Designing a minibinder for a DUF4440 domain-containing protein from Mesorhizobium sp.

Target sequence: MLKDDRVTEMLASWRDYFNQRLPDLLLDLYSTDATFFGTSKSGLHRGASEIRSYFPSTYEVSFREWDVIPVASDSLLVIGTYVFGKDQPGGRDQLPARFSFVLRMDGGRLRILHHHSSLEPDG

Starting binder, the first baseline: NLKSLSPEEIKELQKIALKMKRDGKYTKEEAEYARKILDRFGDKPPPNVQALFAILRKYLAKQ

Co-folded model of the target and the binder:
């Protein structure tokens, strides 16, 4: 597992803005030309307006493990797992999932160019 | 007993925080608005906006 302080900071920000229901700050982590495959809506979402429809969520996220793969001089691939959790009647719902982020350096900041999220299969 | 933030206040504070993060082109009135809300809570922000308040405090301290 490669460590990168900028990636660690990005994932911490993503977690905090997601969990605190701060969608404007969360969306600012994405490039204006970003793309997203989510788990709850079909098809590819393009640009900030379409991506925003996923936020805010009633779930909380916890990042588990990830790895960093350099893919270009200005871009990183981050692959890993996270868990979405939600309290509901009868107990806490937990949805383990897998993610990929393509991060691109933009104006001195890493931003999410592409985000893919899918549920962890049972077996 | 401190009041919680309204959804409208949280939305406006996010707009101000984004201006601070992107290019620093926020007005004196926006800074005063943010400062007044921060002062309502002192050092103990509501748990659901700690990340937002951290951004606002960081950039307001640079004035």
């Amino acid at each position: 597992m490669l460590k990168d302080d900028r990636v660690t900071e990005m994932l911490a920000s993503w977690r905090d803005y997601f969990n605190q229901r701060l969608p404007d700050l969360l969306l600012d982590l994405y490039s204006t030309d970003a793309t997203f495959f989510g788990t709850s809506k079909s098809g590819l979402h393009r640009g900030a307006s379409e991506i925003r429809s996923y936020f805010p969520s009633t779930y909380e996220v916890s990042f588990r493990e990830w790895d960093v793969i350099p893919v270009a001089s200005d871009s990183l691939l981050v692959i890993g797992t996270y868990v979405f959790g939600k309290d509901q009647p009868g107990g806490r719902d937990q949805l383990p999932a897998r993610f990929s982020f393509v991060l691109r350096m933009d104006g001195g900041r890493l931003r999410i160019l592409h985000h893919h999220s899918s549920l962890e299969p049972d077996g | 007993n401190l009041k919680s933030l309204s959804p409208e206040e949280i939305k406006e504070l996010q707009k101000i925080a984004l201006k601070m993060k992107r290019d620093g082109k926020y007005t004196k009135e926006e800074a005063e608005y943010a400062r007044k809300i921060l002062d309502r809570f002192g050092d103990k922000p509501p748990p659901n906006v700690q990340a937002l308040f951290a951004i606002l405090r960081k950039y307001l301290a640079k004035q």

All structures and binding outcomes here are predictions from computer-built models, not measurements.

What does Leu18Met + Lys21Arg + Arg22His + Pro47Leu do to the binder? On its first helix, Leu18 rests against target Asp24, Leu25 and Asp28, while Lys21 and Arg22 form salt bridges with that Asp28. Binder Pro47, in a loop, grazes target Gln20.

Result: Predicted binding is about the same, and the baseline stays. Met18 loses target Leu25, His22 hydrogen-bonds to target Asp28 and Arg111, and Leu47 makes no lasting contact. Arg21 hydrogen-bonds to target Tyr17 but lies near the target's like-charged Arg109. Gains and losses may cancel.

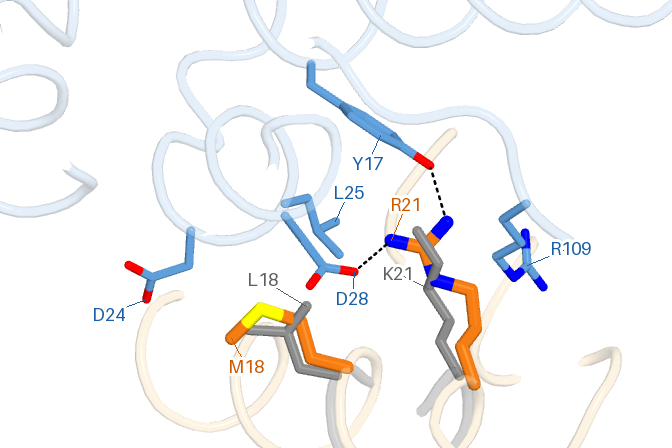
Lys21Arg and Leu18Met, with old side chains gray, new ones orange, and target Tyr17, Asp24, Leu25, Asp28 and Arg109 blue. Throughout, dashed lines are the polar contacts of just the one model drawn; the text counts only contacts that most of the models share.

How does Leu52Phe fare? This leucine, on the binder's third helix, nestles against target Leu22 and Leu25.

Result: The variant is expected to be a much weaker binder. Phe52 still meets both leucines, its backbone hydrogen-bonds to target Gln20, and binder Ala17 reaches target Leu25. However, binder Gln50 and Ala51 lose their backbone bonds to Gln20, and Ala51 leaves target Tyr17. The bulkier ring probably displaces its neighbours.

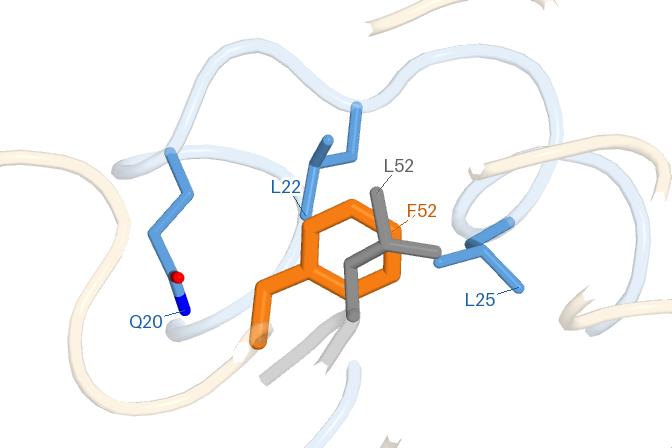
Leu52Phe beside target Gln20, Leu22 and Leu25.

What follows from Gln14Ser + Leu18Gly? Binder Gln14, on the first helix, lies against target Leu22, Asp24 and Leu25 and hydrogen-bonds to the backbone of Asp24 and Leu25. Binder Leu18 covers the adjoining surface.

Result: A far weaker binder is expected, with no reliable placement on the target. Shortening both side chains likely removes packing, and glycine may also loosen the helix.

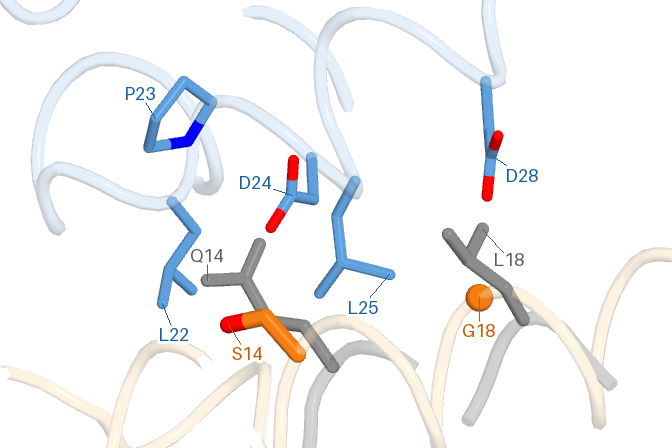
Gln14Ser and Leu18Gly with target Leu22, Pro23, Asp24, Leu25 and Asp28.

And Gln14Ser + Arg22Met + Ala51Lys + Leu52Gly? Binder Gln14 and Leu52 share target Leu22 and Leu25, Arg22 pairs with target Asp28, and Ala51 touches target Tyr17 and Gln20.

Result: This variant is expected to bind much more weakly, and its position is uncertain. Lost cover over the target leucines is a plausible cause, though no single mutation can be blamed.

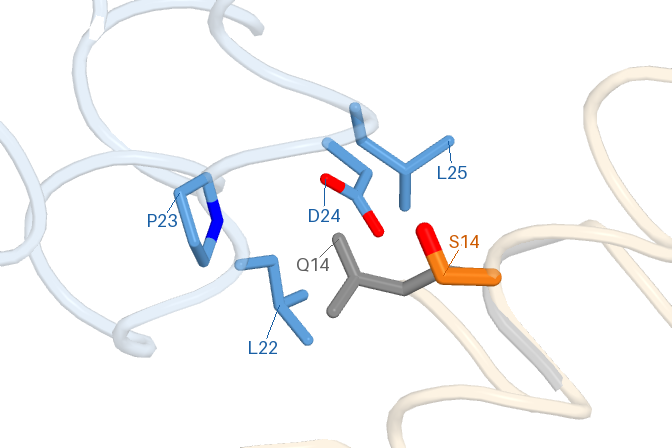
Gln14Ser near target Leu22, Pro23, Asp24 and Leu25, with the variant overlaid on the earlier design's pose.

What would Leu18Asp + Arg22Tyr + Gln50Ile + Leu52Tyr do? Both binder leucines touch target Leu25, Leu18 and Arg22 meet target Asp28, and the Gln50 backbone bonds to target Gln20.

Result: The prediction is a much weaker binder without a dependable bound arrangement. Asp18 may be repelled by target Asp24 and Asp28, and Tyr52 may be too bulky.

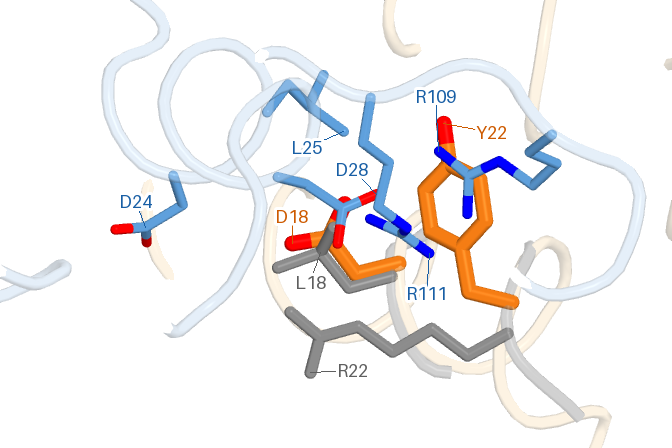
Leu18Asp and Arg22Tyr overlaid on the earlier design's pose, with target Asp24, Leu25, Asp28, Arg109 and Arg111.

Where does Ser6Thr + Asp23Thr + Pro45Val + Gln50Lys lead? Of these binder residues, only Gln50 on the third helix consistently meets the target, at Gln20.

Result: Expected binding is essentially unchanged. Lys50 keeps the bond to target Gln20, presumably because it comes from the backbone. Binder Lys21 gains a hydrogen bond to target Tyr17, while Leu18 loses target Asp24 and both Leu18 and Leu52 lose target Leu25.

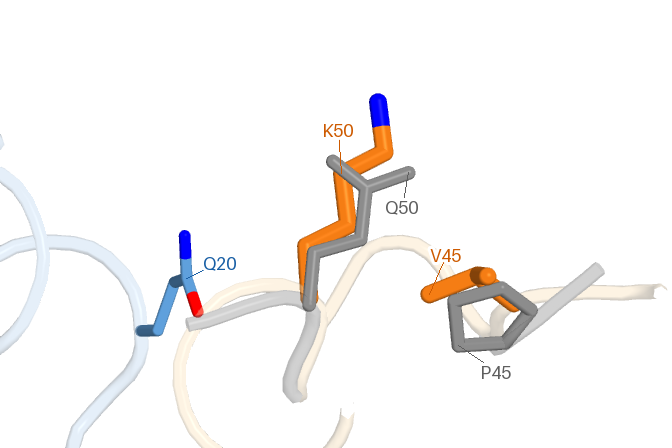
Gln50Lys and Pro45Val with target Gln20.

What about Arg22His alone? The baseline is still the starting binder, whose Arg22 forms a salt bridge with target Asp28.

Result: This is expected to be a stronger binder, and it becomes the baseline. His22 lies against target Asp28 and Arg109 and hydrogen-bonds to both. A compact, largely neutral ring probably suits this patch of mixed charge better than a long, positive side chain.

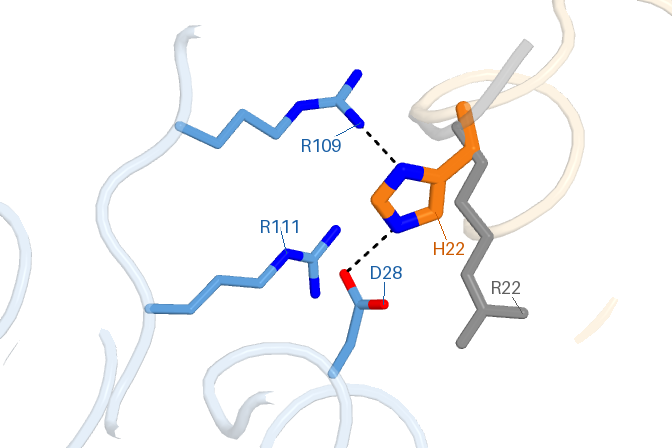
Arg22His with target Asp28, Arg109 and Arg111.

How does Lys21Trp + Leu52Val compare? Binder Lys21 pairs with target Asp28, and Leu52 sits against target Leu22 and Leu25.

Result: Much weaker binding is expected, and no convincing complex emerges. Tryptophan cannot form the salt bridge and valine may fall short of the leucines, so either could be responsible.

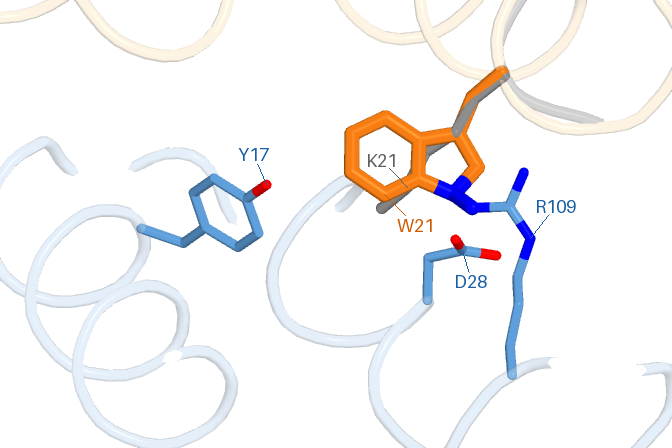
Lys21Trp with target Tyr17, Asp28 and Arg109.

What happens with Lys21Asp + Asn48Gln + Val49Leu + Leu52Phe? Besides the same salt bridge and leucine contact, this alters binder loop residues Asn48 and Val49, which skim target Gln20 and Leu22.

Result: The variant is expected to be a far weaker binder, with no trustworthy pose. Leu52Phe was already costly alone, and Asp21 probably adds repulsion from target Asp28.

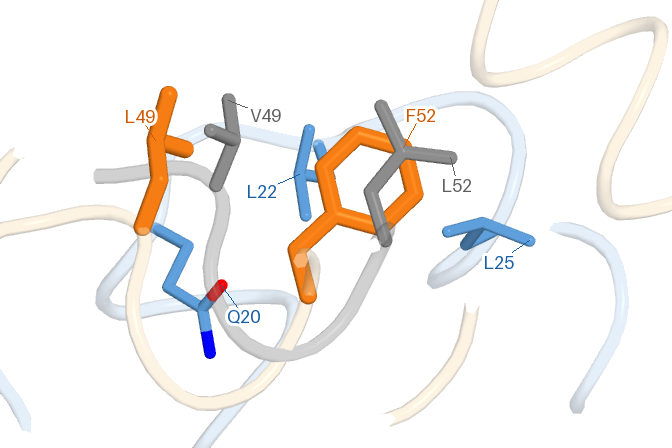
Leu52Phe and Val49Leu with target Gln20, Leu22 and Leu25.

What is the effect of Pro47Lys? This binder loop proline only brushes target Gln20.

Result: Neither a stronger nor a weaker binder is expected. Lys47 touches Gln20 just as lightly, probably too little to matter.

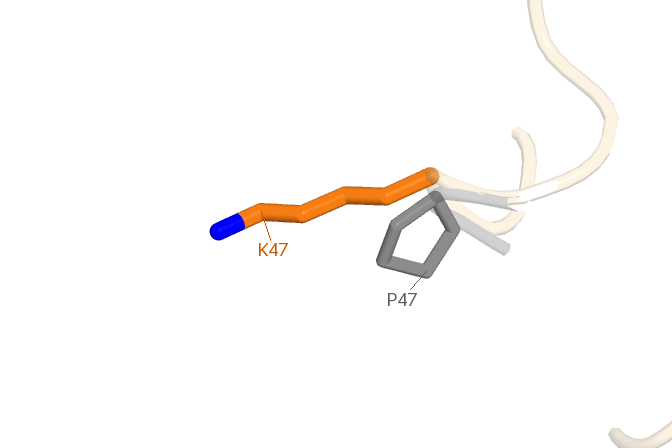
Pro47Lys, with no target residue close enough to draw.

And Ala31Gly? The alanine belongs to the binder's second helix and has no regular contact with the target.

Result: Predicted binding holds level, so the baseline stays. Gly31 also remains off the interface, and an added contact between binder Gln14 and target Leu25 brings no evident benefit.

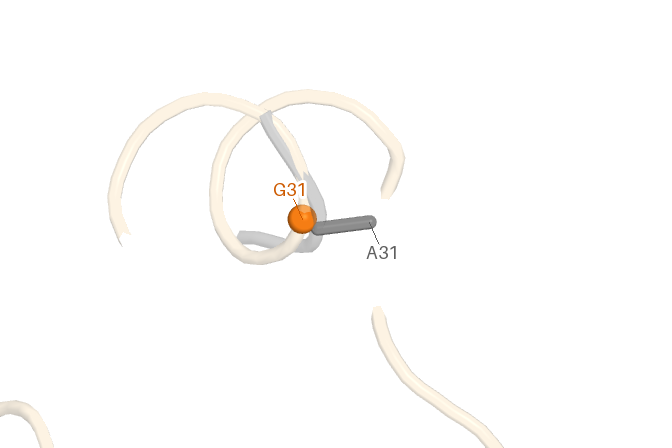
Ala31Gly, with no target residue in range.

What comes of His22Gln + Gln50Arg + Leu52Lys + Ile55Met? Binder His22 engages target Asp28 and Arg109, and Gln50 bonds to target Gln20. Binder Leu52 and Ile55 together cover target Tyr17, Leu22 and Leu25.

Result: A much weaker binder is expected, and it cannot be placed with confidence. A charged lysine against the target leucines is a likely cause, perhaps along with the loss of histidine.

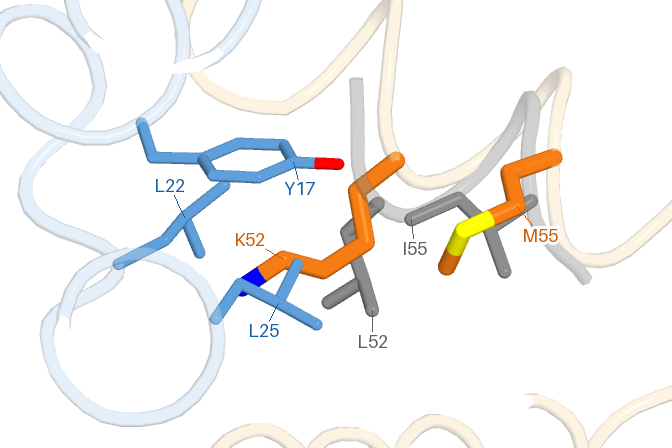
Leu52Lys and Ile55Met overlaid on the earlier design's pose, with target Tyr17, Leu22 and Leu25.

How would Gln14Met + Lys21Tyr behave? Binder Gln14 hydrogen-bonds to the target backbone at Asp24 and Leu25, and Lys21 complements the charge of target Asp28.

Result: Expected binding is far weaker, and the bound geometry is unresolved. Methionine lacks glutamine's amide and tyrosine lacks lysine's charge, so both polar anchors are probably lost.

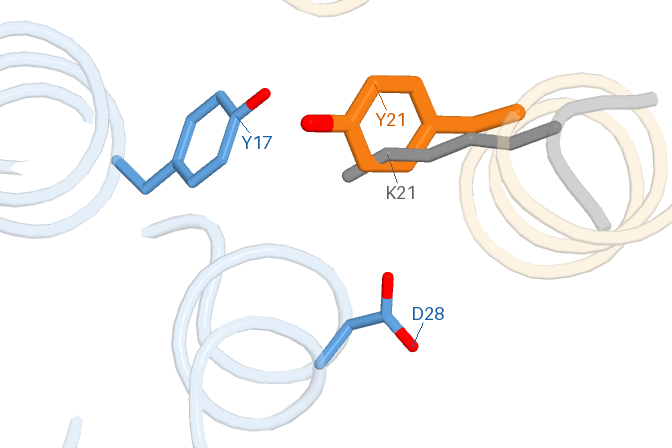
Lys21Tyr overlaid on the earlier design's pose, with target Tyr17 and Asp28.

What does Glu12Arg + Lys44Asn bring? Glu12 is on the binder's first helix and Lys44 in a loop, and neither has a consistent partner on the target.

Result: The variant is expected to be a stronger binder, and both mutations join Arg22His in the baseline. Neither new residue steadily touches the target, so the contacts do not explain the gain.

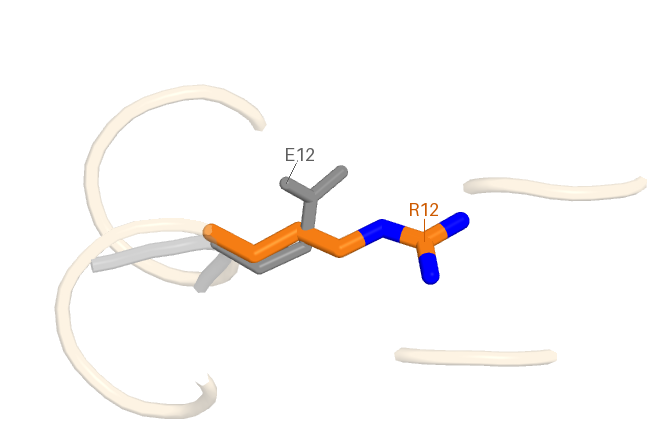
Glu12Arg, with no target residue near enough to show.

How about Lys3Asn + Pro47Lys? Both are binder loop positions, with Lys3 off the interface and Pro47 grazing target Gln20.

Result: Comparable binding is predicted, and neither mutation is kept. Asn3 finds no partner, and Lys47 remains at the fringe of Gln20.

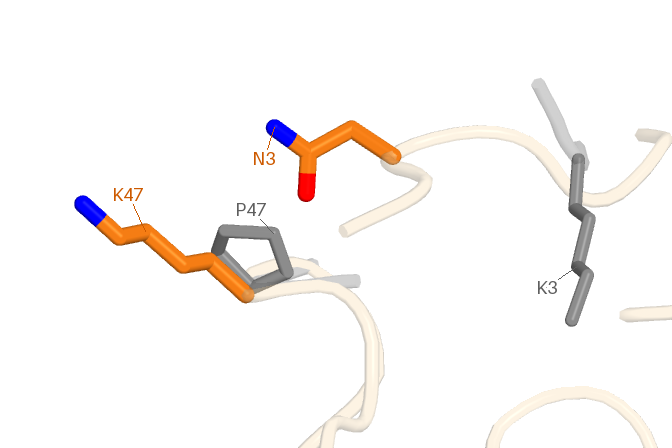
Pro47Lys and Lys3Asn, with no target residue in range.

What would you expect from Asn1Ser + Lys62Gln? These residues lie at opposite ends of the binder chain, without lasting target contacts.

Result: The variant is expected to bind about as well as the baseline. The new residues stay off the interface, and binder Lys21 loses a contact with target Arg109 at no apparent cost.

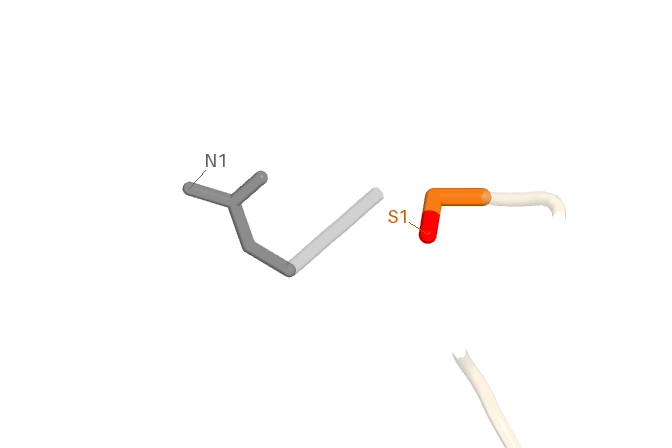
Asn1Ser, with the old binder overlaid on the new pose and no target residue nearby.

Where does Lys3Asn + Gln50Arg land? Binder Lys3 has no target partner, while Gln50 hydrogen-bonds through its backbone to target Gln20.

Result: No real change in binding is expected. Arg50 preserves the bond, as lysine did, again suggesting that backbone placement matters more here than the side chain.

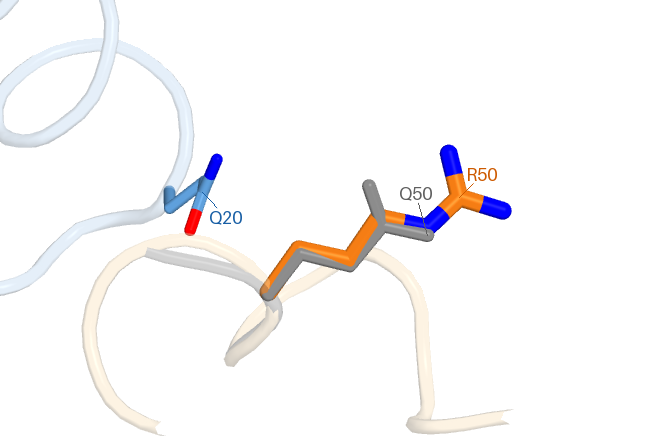
Gln50Arg beside target Gln20.

What does exchanging one ring for another with His22Tyr do? In this baseline, binder His22 hydrogen-bonds to target Asp28 and rests against both it and target Arg109.

Result: A weaker binder is expected, so histidine stays. Tyr22 retains those contacts and adds packing and a hydrogen bond with target Arg111, so the contacts do not account for the loss. The larger ring may fit less comfortably.

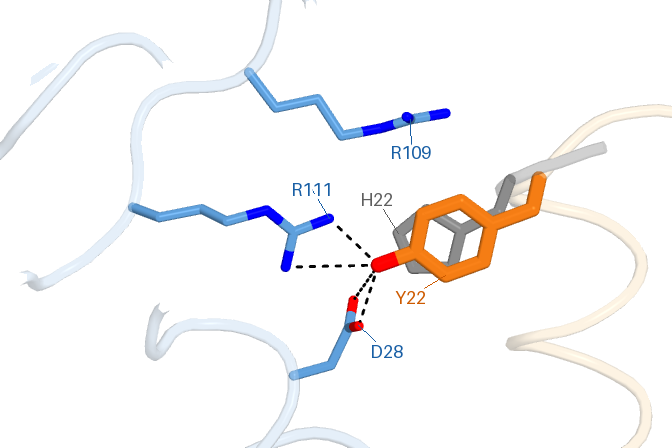
His22Tyr with target Asp28, Arg109 and Arg111.

How does Leu5Pro + Glu32Ala + Pro45Val + Pro47Lys fare? Binder Glu32 is on the second helix and the others are in loops. Only Pro47 reaches the target, brushing Gln20.

Result: This variant is expected to be a stronger binder and becomes the baseline. Lys47 still only skims target Gln20, the others make no steady contact, and binder Lys21 stops packing against target Arg109. The contacts leave the gain unexplained, and no one mutation can take the credit.

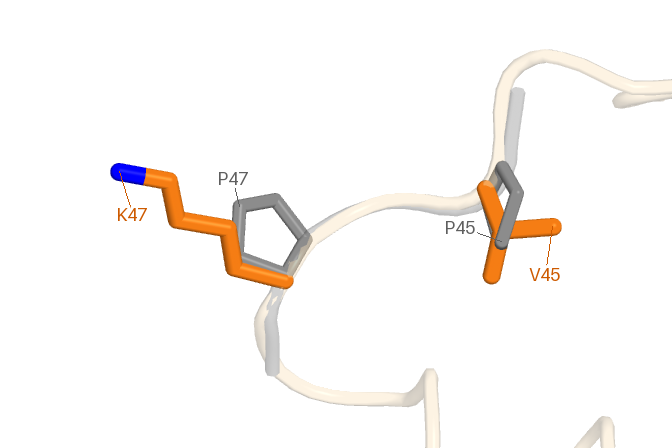
Pro47Lys and Pro45Val, with no target residue close enough to draw.

That baseline is the best design overall, carrying Leu5Pro + Glu12Arg + Arg22His + Glu32Ala + Lys44Asn + Pro45Val + Pro47Lys. It is expected to be a much stronger binder than the starting design, and its interface is modelled with confidence.

Final sequence: NLKSPSPEEIKRLQKIALKMKHDGKYTKEEAAYARKILDRFGDNVPKNVQALFAILRKYLAKQ

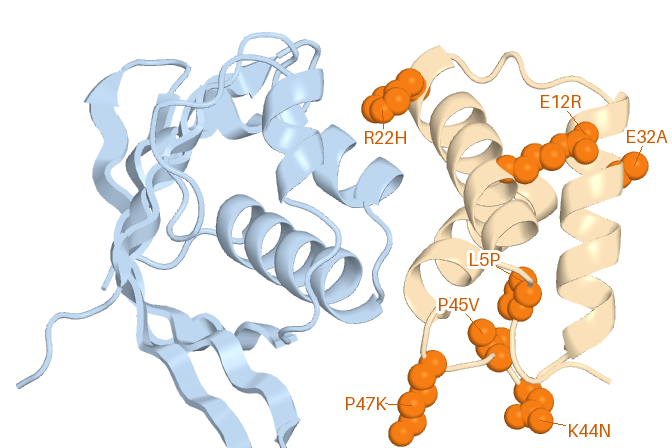
The whole final complex, with the target pale blue, the binder pale orange, and side chains that differ from the start as orange spheres.

What, then, does this target want? The predictions favor aliphatic side chains over target Tyr17, Leu22 and Leu25, supplied by binder Leu18, Ala51, Leu52 and Ile55. Around them, they favor binder Gln14 bonding to the target backbone at Asp24 and Leu25, a positive residue at binder position 21 near target Asp28, and binder His22 spanning target Asp28 and Arg109. The binder backbone at positions 50 and 51 holds target Gln20, with glutamine, lysine and arginine all tolerated at 50.

The predictions argue against phenylalanine at binder position 52 and against trading His22 for tyrosine, each tested alone. Every other replacement of Leu52 also came with much weaker predicted binding, as did replacing Gln14, putting glycine or aspartate at 18, or removing the positive charge at 21, though that evidence comes from combined mutations. With these anchors preserved, changes outside the main interface can raise predicted affinity in ways the contacts do not reveal.